# Reading an antibody interface on ribonuclease P

A tyrosine projects from a helix near the start of the target, a Lactobacillales protein annotated as ribonuclease P. In the starting antibody Fv, heavy-chain loops gather around this ring and the nearby leucines, while the light chain reaches mostly polar and acidic residues.

Target sequence: MFSQINHYLLYQGLKYVKPEKSGTEADAMRAFKAQGQAARAEMRNLSKALSQDLPGFKMDRVSNWANQAQIGRPHFWTYFHAIDDNYDEVGFAIRLYGQQDDFGISVEVSFIERKKSDETLAKQAKVLDVPITEPLYYWVQENGESHREEGTESNRQKLLEELADGNIRKVLVKKDIPMTETMTIQELVPKLLEAFRDLFPYYEATKK

Starting antibody: VH: QITLKESGPTLVKPTQTLTLTCTFSGFDLSEWYDIVSWIRQPPGKALEWLASIWFDGRKIYNPSLKSRLTVTKDTSKNQVVLTMTNMDPVDTATYYCARGVVLFIEYWGQGTLVTVSS VL: DIQMTQSPSSLSTSVGDRVTITCRASQDLFYFLAWYQQKPGKAPKLLIYDAKKLQSGVASRFSGSGSGTDFTFTISSLQPEDVATYFCQQAKRRLLTFGQGTKLEIK

Co-folded model of the target and the binder:
């Protein structure tokens, strides 16, 4: 059941003001915070359930319900690293995407942006050494902007050239798993595990 | 304190376009958390939501009336404007503007009765 | 669209009586429901949000309960100033919908 996540998706970009400073908005701000915290708890429960079926991996903290500027952030994420890895290493992530009633979890071979090194980026780029087919896709950062490239051999070759030319530095591999508010964790975790299996060759390439 | 006041014509002929303005005080529409809604109530009947404009400019319309409705905001005048085309006698109602942060509504204007008749 | 059905449509009781009004939703709202009071000729006033939380400044004789599709609004001891129409609103979806209202009168 993901009703709190589905509801909280309405409030992407909404600024939280503490009730004691918001005057007549205090009750609404209490409701907003409670909804963000409840949505985060649902993501945490999903992440914990998933983690129990990923032996050899440690789960990081789920992202906060609001950012440093107190802006609501309903696209929660959770990173998973091999038990012996440092947090600057390539791992997996699950990340919420979409909007109310049209949302899901992306599974990624990825790294924590603020922990990365140049070596992290070099290892991450090795996902391009593995042949790809849809529905897997690339998430590519070019000139500070991120965009989707479909998981095709044509795009893989194009991205290899762009990497060699220095036009890109960051390439993730992802798979999207749609979800609904009535879906159970027991229904969703097997689908996420399948995505982890599909992405595992890309993760392994980053370790070589 | 937050106040909202609806203004516009109180009598409209069938087929004409209704334009209503909601003027706000006590908050700035450029703030990052306000949702402003237009809601009408025919005499003795239930409230009917018409449209909302969110803090980030998103506009949401009642699907049954969508082709007839436009909502806009003018942050420099602290106003939200509703336009409703092809008015009909069944559209006779008190029209409220209303403001909340989440989907429940803390502040309502006093309402303006719009009568549609020949 | 989420339809809201209230009962009863009207109610006449005595000062001091316990008043109960129900609201049924066509879809599971979880707890995303609000209750409003509307006195004759006035704009609605929010009383209860998230099914059971009392808005600041609202008298403690008002309460709400329920979750999912069935919700209840209660006035523990009716006062003369409580003569009004009461209605529910689903707060789950951005396409807002309201109950038809319950007109409350004193005998």
């Amino acid at each position: 059941m993901f009703s709190q996540i589905n509801h909280y998706l309405l409030y992407q970009g909404l600024k939280y003001v503490k009730p004691e400073k918001s005057g007549t908005e205090a009750d609404a701000m209490r409701a907003f915070k409670a909804q963000g915290q409840a949505a985060r708890a649902e993501m945490r429960n999903l992440s914990k359930a998933l983690s129990q079926d990923l032996p050899g991996f440690k789960m990081d903290r789920v992202s906060n319900w609001a950012n440093q500027a107190q802006i609501g952030r309903p696209h929660f994420w959770t990173y998973f690293h091999a038990i012996d890895d440092n947090y600057d290493e390539v791992g997996f992530a699950i990340r919420l995407y979409g909007q109310q009633d049209d949302f899901g979890i992306s599974v990624e071979v990825s790294f924590i942006e603020r922990k990365k090194s140049d070596e992290t980026l070099a290892k991450q780029a090795k996902v391009l050494d593995v042949p790809i087919t849809e529905p897997l896709y690339y998430w590519v950062q070019e000139n500070g902007e991120s965009h989707r490239e479909e998981g095709t051999e044509s795009n893989r070759q194009k991205l290899l050239e762009e990497l060699a030319d220095g036009n890109i530095r960051k390439v993730l591999v992802k798979k999207d798993i749609p979800m609904t508010e009535t879906m159970t964790i027991q229904e969703l975790v097997p689908k996420l595990l399948e995505a982890f299996r599909d992405l595992f060759p890309y993760y392994e390439a980053t370790k070589k | 304190q937050i106040t909202l006041k609806e203004s516009g014509p109180t009598l409209v002929k069938p087929t004409q376009t209704l334009t209503l303005t909601c003027t706000f005080s006590g908050f700035d529409l450029s703030e990052w958390y306000d949702i402003v809604s237009w809601i009408r109530q025919p005499p003795g009947k239930a409230l009917e939501w018409l449209a909302s404009i969110w803090f980030d400019g998103r506009k949401i319309y009642n699907p049954s009336l969508k082709s007839r409705l436009t909502v806009t905001k003018d942050t420099s005048k602290n106003q939200v404007v509703l336009t409703m085309t092809n008015m009909d006698p069944v559209d006779t109602a008190t029209y409220y503007c209303a403001r909340g942060v989440v989907l429940f509504i803390e502040y309502w204007g006093q309402g303006t009765l719009v009568t549609v008749s020949s | 669209d989420i339809q809201m059905t209230q009962s009863p449509s009207s109610l006449s009781t005595s000062v001091g009586d316990r008043v109960t009004i129900t609201c049924r939703a066509s879809q599971d709202l979880f707890y995303f429901l609000a209750w409003y009071q509307q006195k004759p000729g006035k704009a609605p006033k929010l009383l209860i949000y998230d099914a059971k939380k009392l808005q600041s400044g609202v008298a403690s004789r008002f309460s709400g309960s329920g979750s999912g599709t069935d919700f209840t609004f209660t006035i523990s001891s009716l006062q003369p100033e409580d003569v009004a129409t009461y209605f529910c609103q689903q707060a789950k979806r951005r396409l807002l919908t309201f109950g038809q209202g319950t007109k409350l009168e004193i005998k």

All structures here are predicted, and every effect on binding is computed from them rather than measured. Numbering runs sequentially along each chain. Each candidate is built from, and compared with, the current lead, the best design so far.

## 1. Light F30S and Y31Q

In CDR-L1, light Phe30 grazes target Ser3, while light Tyr31 rests against target Gln4 and hydrogen-bonds to it. With both mutations, predicted affinity rises, and this candidate becomes the current lead. Ser30 now bonds to Ser3, and Gln31 keeps the bond to Gln4. Smaller polar groups may suit this polar helix better than rings, though neither mutation can be credited alone.

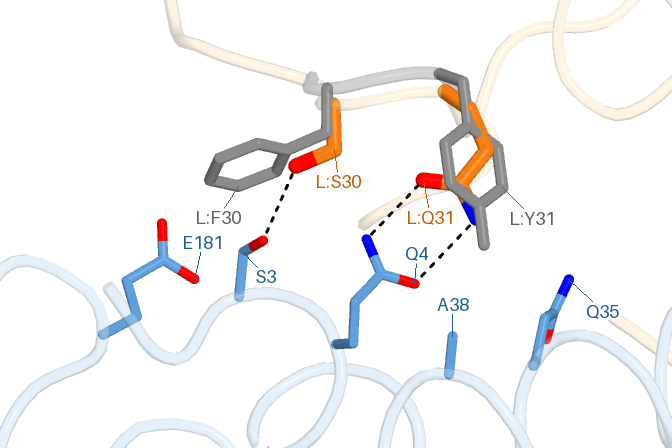
Light F30S and Y31Q near target Ser3, Gln4 and Gln35, with old side chains gray, new ones orange and target residues blue. Dashes in these pictures mark polar contacts in a single prediction; the text counts only contacts that most of the models share.

## 2. Light K92S

Light Lys92, in CDR-L3, forms a salt bridge with target Glu181 and hydrogen-bonds through its backbone to target His7 and Gln100. Serine brings a predicted gain and is carried forward. The bridge disappears, the backbone bonds remain, and light Ser30 gains a bond to target Gln4. The backbone seems to do the useful work, and a shorter side chain may let it settle.

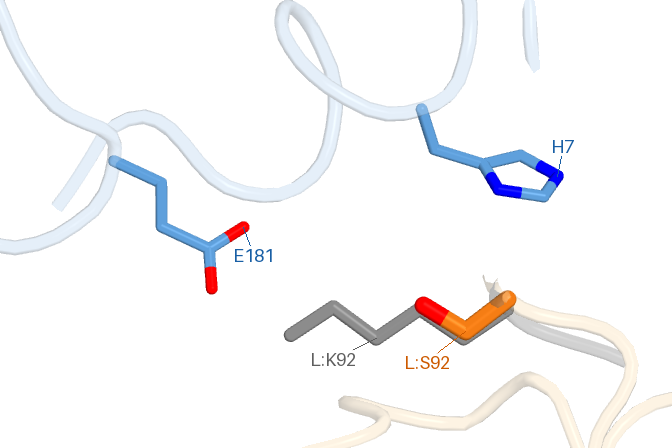
Light K92S beside target His7 and Glu181.

## 3. Light Y49H and Q55Y

Light Tyr49, a framework residue, lies against target Asp27 and Ala31, and light Gln55 in CDR-L2 also meets Asp27. The pair raises predicted affinity, so both mutations join the current lead. His49 only brushes Ala31, while Tyr55 rests on Asp27. A ring may fit better at 55 than at 49, but the contacts offer no clear explanation.

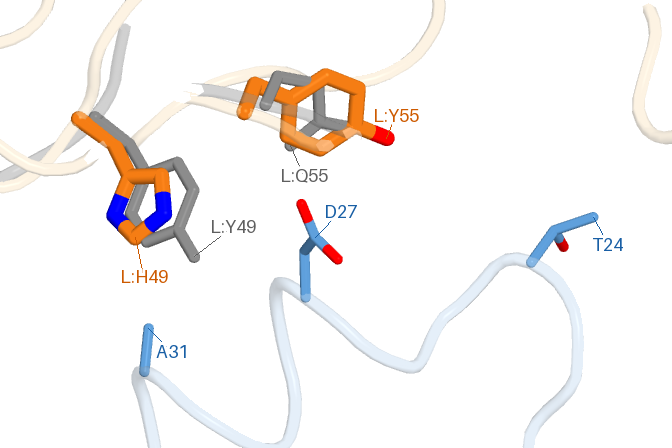
Light Y49H and Q55Y with target Thr24, Asp27 and Ala31.

## 4. Heavy F104N and E106R

In CDR-H3, heavy Phe104 covers target Ala28 and Ala31, while heavy Glu106 skims target Thr24, Glu25, Asp27 and Ala28. Predicted affinity falls, and the pair is dropped. Arg106 gains a salt bridge to Asp27 and a bond to the Thr24 backbone, but Asn104 finds no lasting contact. Alanines leave a shallow nonpolar surface, and uncovering it may cost more than the new bonds repay.

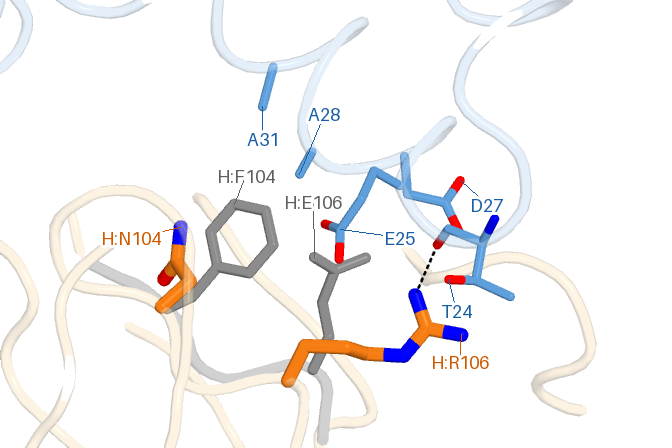
Heavy F104N and E106R with target Thr24, Asp27, Ala28 and Ala31.

## 5. Heavy V102L and light R93L

Heavy Val102, in CDR-H3, nestles against target Tyr11 and Phe32. Light Arg93, in CDR-L3, lies along target Gln100 and Asp101 and forms salt bridges with Asp101 and Glu181. The predicted loss is large, and neither mutation is kept. The complex cannot be modelled reliably, so its contacts are unknown. Crowding at 102 and lost charge pairing at 93 are both plausible causes.

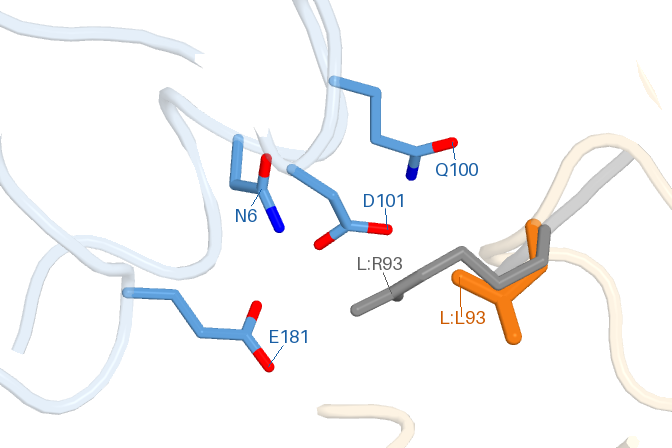
Light R93L, laid onto the earlier design's pose, near target Gln100, Asp101 and Glu181.

## 6. Heavy Y33G

Heavy Tyr33, in CDR-H1, touches target Glu25 and Met29. Glycine leaves predicted affinity essentially unchanged, and the current lead stands. Gly33 makes only a glancing contact with target Leu14, suggesting that the ring adds little overall despite sitting at the interface.

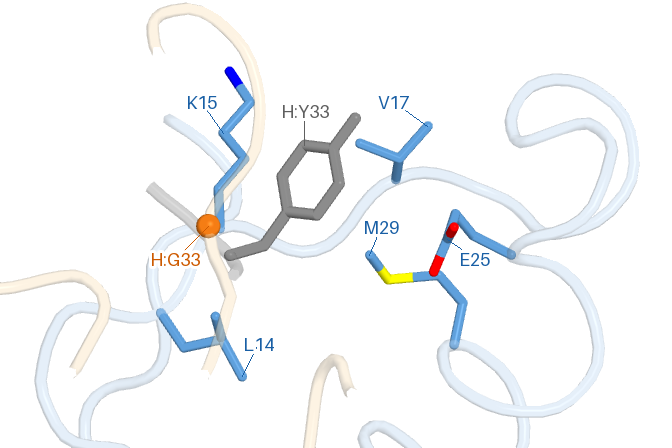
Heavy Y33G with target Leu14, Glu25 and Met29.

## 7. Heavy F104A and light R93H

These mutations replace the heavy-chain ring over target Ala28 and Ala31 and the light-chain arginine paired with target Asp101 and Glu181. Predicted affinity falls steeply, and both are discarded. Ala104 holds no consistent contact, and His93 reaches target Gln100 but forms neither salt bridge. Histidine is shorter than arginine and mostly uncharged, which probably contributes, although the two effects cannot be separated.

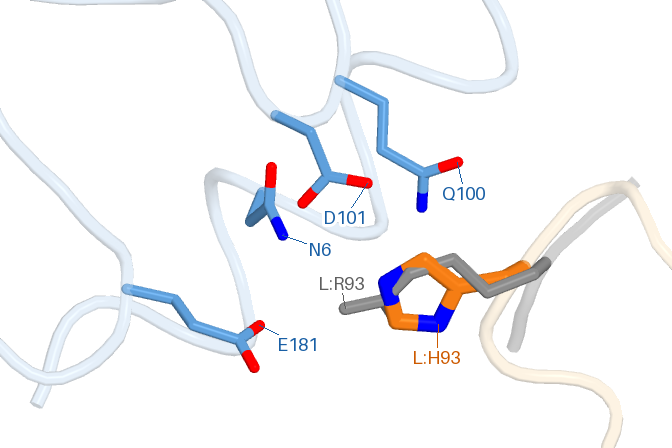
Light R93H with target Gln100, Asp101 and Glu181.

## 8. Heavy F55D and light Y55F

Heavy Phe55, in CDR-H2, lies on the target loop at Gly13 and Leu14, and light Tyr55 meets target Asp27. The result is a predicted loss, so the current lead stays. Light Phe55 preserves its contact, whereas heavy Asp55 hardly reaches target Leu14 and Lys15. Trading nonpolar cover for a charge is the likelier cause.

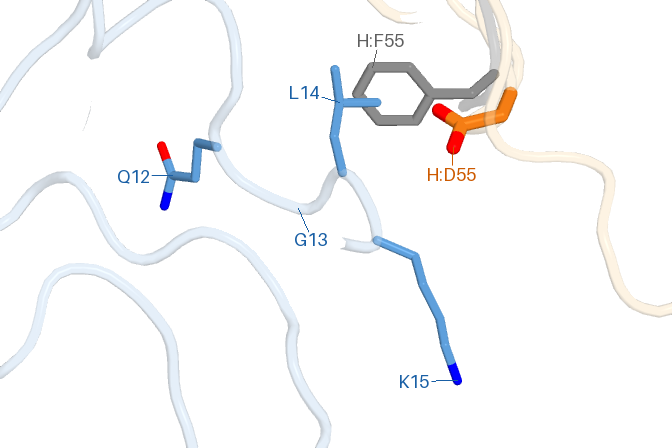
Heavy F55D beside target Gly13, Leu14 and Lys15.

## 9. Heavy R99K

Heavy Arg99, in CDR-H3, forms a salt bridge with target Glu25. Predicted affinity holds steady with lysine, which is not adopted. Lys99 makes the same bridge, so either positive side chain appears to serve.

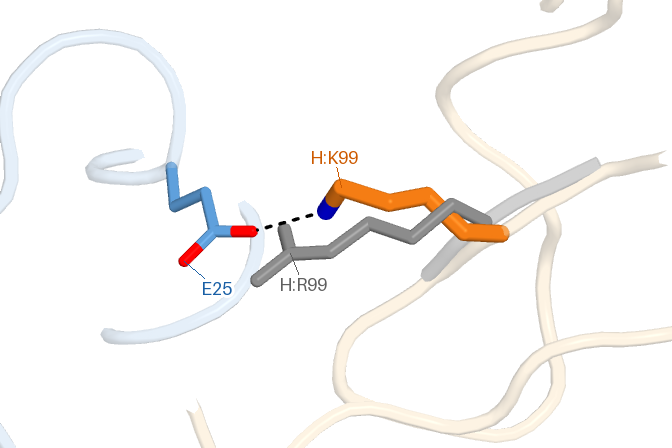
Heavy R99K with target Glu25.

## 10. Light S92D

Light Ser92 bonds through its backbone to target His7 and Gln100. Aspartate makes little predicted difference, and serine stays. Asp92 still bonds to both partners, although its charge sits near target Glu181. Together with K92S, this suggests that position 92 needs no charge pairing with Glu181.

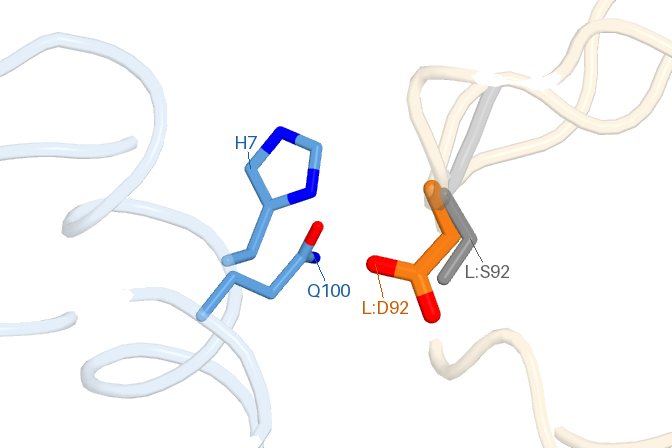
Light S92D with target His7 and Gln100.

## 11. Light S30R

Light Ser30 hydrogen-bonds to target Gln4. With arginine, predicted affinity falls, and the mutation is set aside. Arg30 instead leans on target Ser3 and bonds to it. A small residue seems to fit best here, consistent with the earlier replacement of phenylalanine.

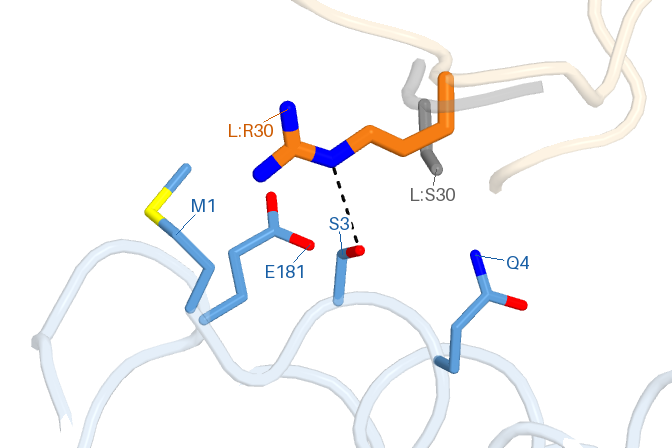
Light S30R near target Met1, Ser3 and Gln4.

## 12. Heavy L103D and light Q31Y

Heavy Leu103, in CDR-H3, presses on target Leu10 and bonds through its backbone to target Tyr11. Light Gln31 bonds to target Gln4. A large predicted loss rules out this candidate. Asp103 bonds to target His7 and Tyr11, and Tyr31 to target Gln4 and Gln35, but heavy Trp54, Phe55 and Val101 each lose some packing. New hydrogen bonds probably cannot offset putting a charge among nonpolar groups, though Q31Y may also contribute.

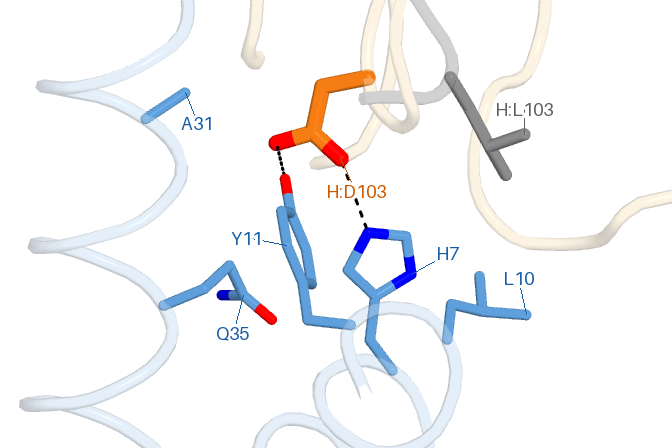
Heavy L103D with target His7, Leu10 and Tyr11.

## 13. Light F32V

Light Phe32, in CDR-L1, spans target Gln4, His7 and Gln35. Predicted affinity falls sharply with this single mutation, so phenylalanine is retained. No dependable arrangement of the complex emerges. Valine is presumably too short to replace a broad ring that reaches across two target helices.

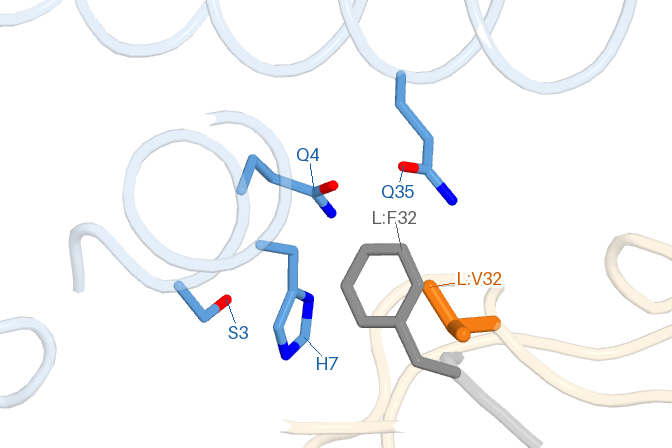
Light F32V with target Gln4, His7 and Gln35.

## 14. Heavy L103P and light Q31N

Heavy Leu103 contacts target Leu10 and Tyr11, and light Gln31 bonds to target Gln4. This pair gives a large predicted loss and is not kept. Asn31 retains its bond, but Pro103 loses steady contact, and heavy Val101 parts from target Leu14 and Met29. Proline lacks a backbone NH and restricts loop shape, making it the likelier cause.

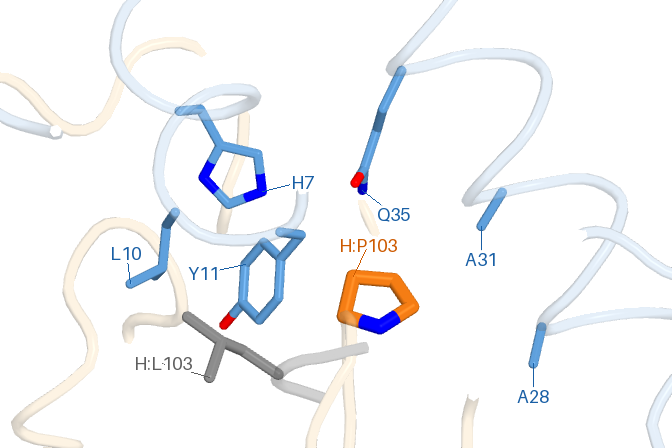
Heavy L103P with target His7, Leu10 and Tyr11.

## 15. Heavy F55W and light Y55R

Heavy Phe55 covers target Gly13 and Leu14, while light Tyr55 rests on target Asp27. Predicted affinity is about level, leaving the current lead in place. Heavy Trp55 keeps that cover, reaches target Tyr11 and bonds to the Gly13 backbone, while light Arg55 scarcely meets Asp27. Both mutations may be neutral, or their effects may cancel.

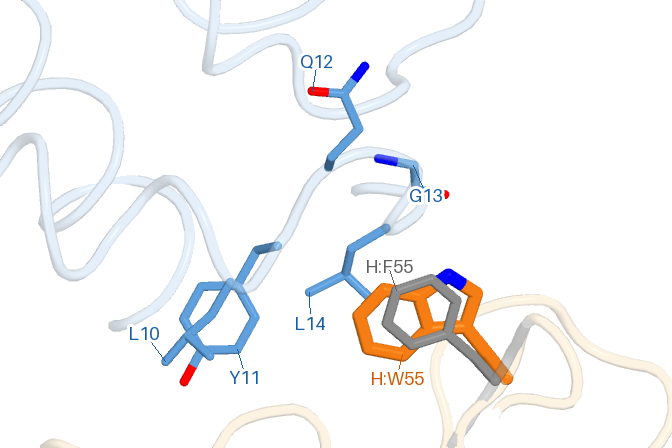
Heavy F55W with target Tyr11, Gly13 and Leu14.

## 16. Heavy V101I

Heavy Val101, in CDR-H3, sits among target Leu14, Ala28 and Met29. There is no clear predicted gain or loss, and valine stays. Ile101 touches the same residues, so the site seems to accept an extra methyl group without rewarding it.

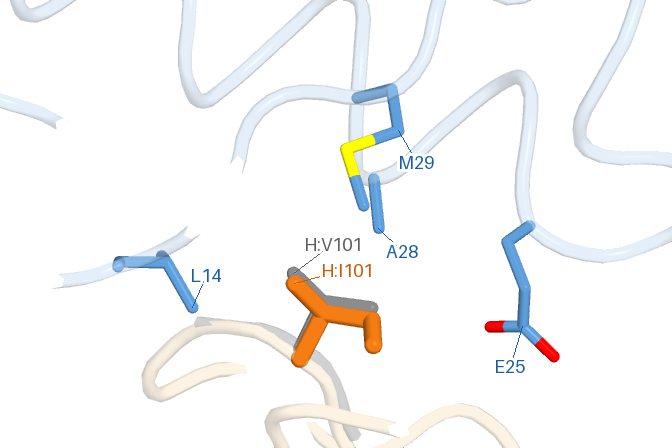
Heavy V101I with target Leu14, Ala28 and Met29.

## The final design and what the target wants

The best design is candidate 3, carrying light F30S, Y31Q, Y49H, Q55Y and K92S with the heavy chain unchanged. Its complex is modelled confidently, and its predicted gain over the start is large.

Final antibody: VH: QITLKESGPTLVKPTQTLTLTCTFSGFDLSEWYDIVSWIRQPPGKALEWLASIWFDGRKIYNPSLKSRLTVTKDTSKNQVVLTMTNMDPVDTATYYCARGVVLFIEYWGQGTLVTVSS VL: DIQMTQSPSSLSTSVGDRVTITCRASQDLSQFLAWYQQKPGKAPKLLIHDAKKLYSGVASRFSGSGSGTDFTFTISSLQPEDVATYFCQQASRRLLTFGQGTKLEIK

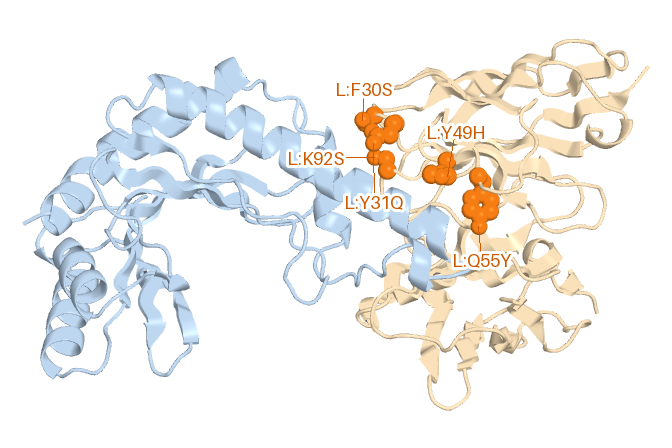
The whole final complex, with the target pale blue, the antibody pale orange and side chains that differ from the start as orange spheres.

The predictions favor a nonpolar core: heavy Trp54, Val102 and Leu103 around target Leu10 and Tyr11, heavy Phe104 over target Ala28 and Ala31, an aromatic at heavy 55, and valine or isoleucine at heavy 101. Alongside it, they favor the ring of light Phe32 against target His7, and light Arg93 between target Asp101 and Glu181. The case for light Phe32 is the most direct, since most of the others rest on paired mutations and heavy Trp54 on contacts alone.

At the rim, the predictions favor small polar residues at light 30 and 92 and the combination of light His49 and Tyr55. They accept either arginine or lysine at heavy 99. They argue against shrinking light Phe32 or heavy Phe104, putting aspartate or proline into the core, or neutralizing light Arg93. In these models, extra polar bonds do not make up for lost core packing.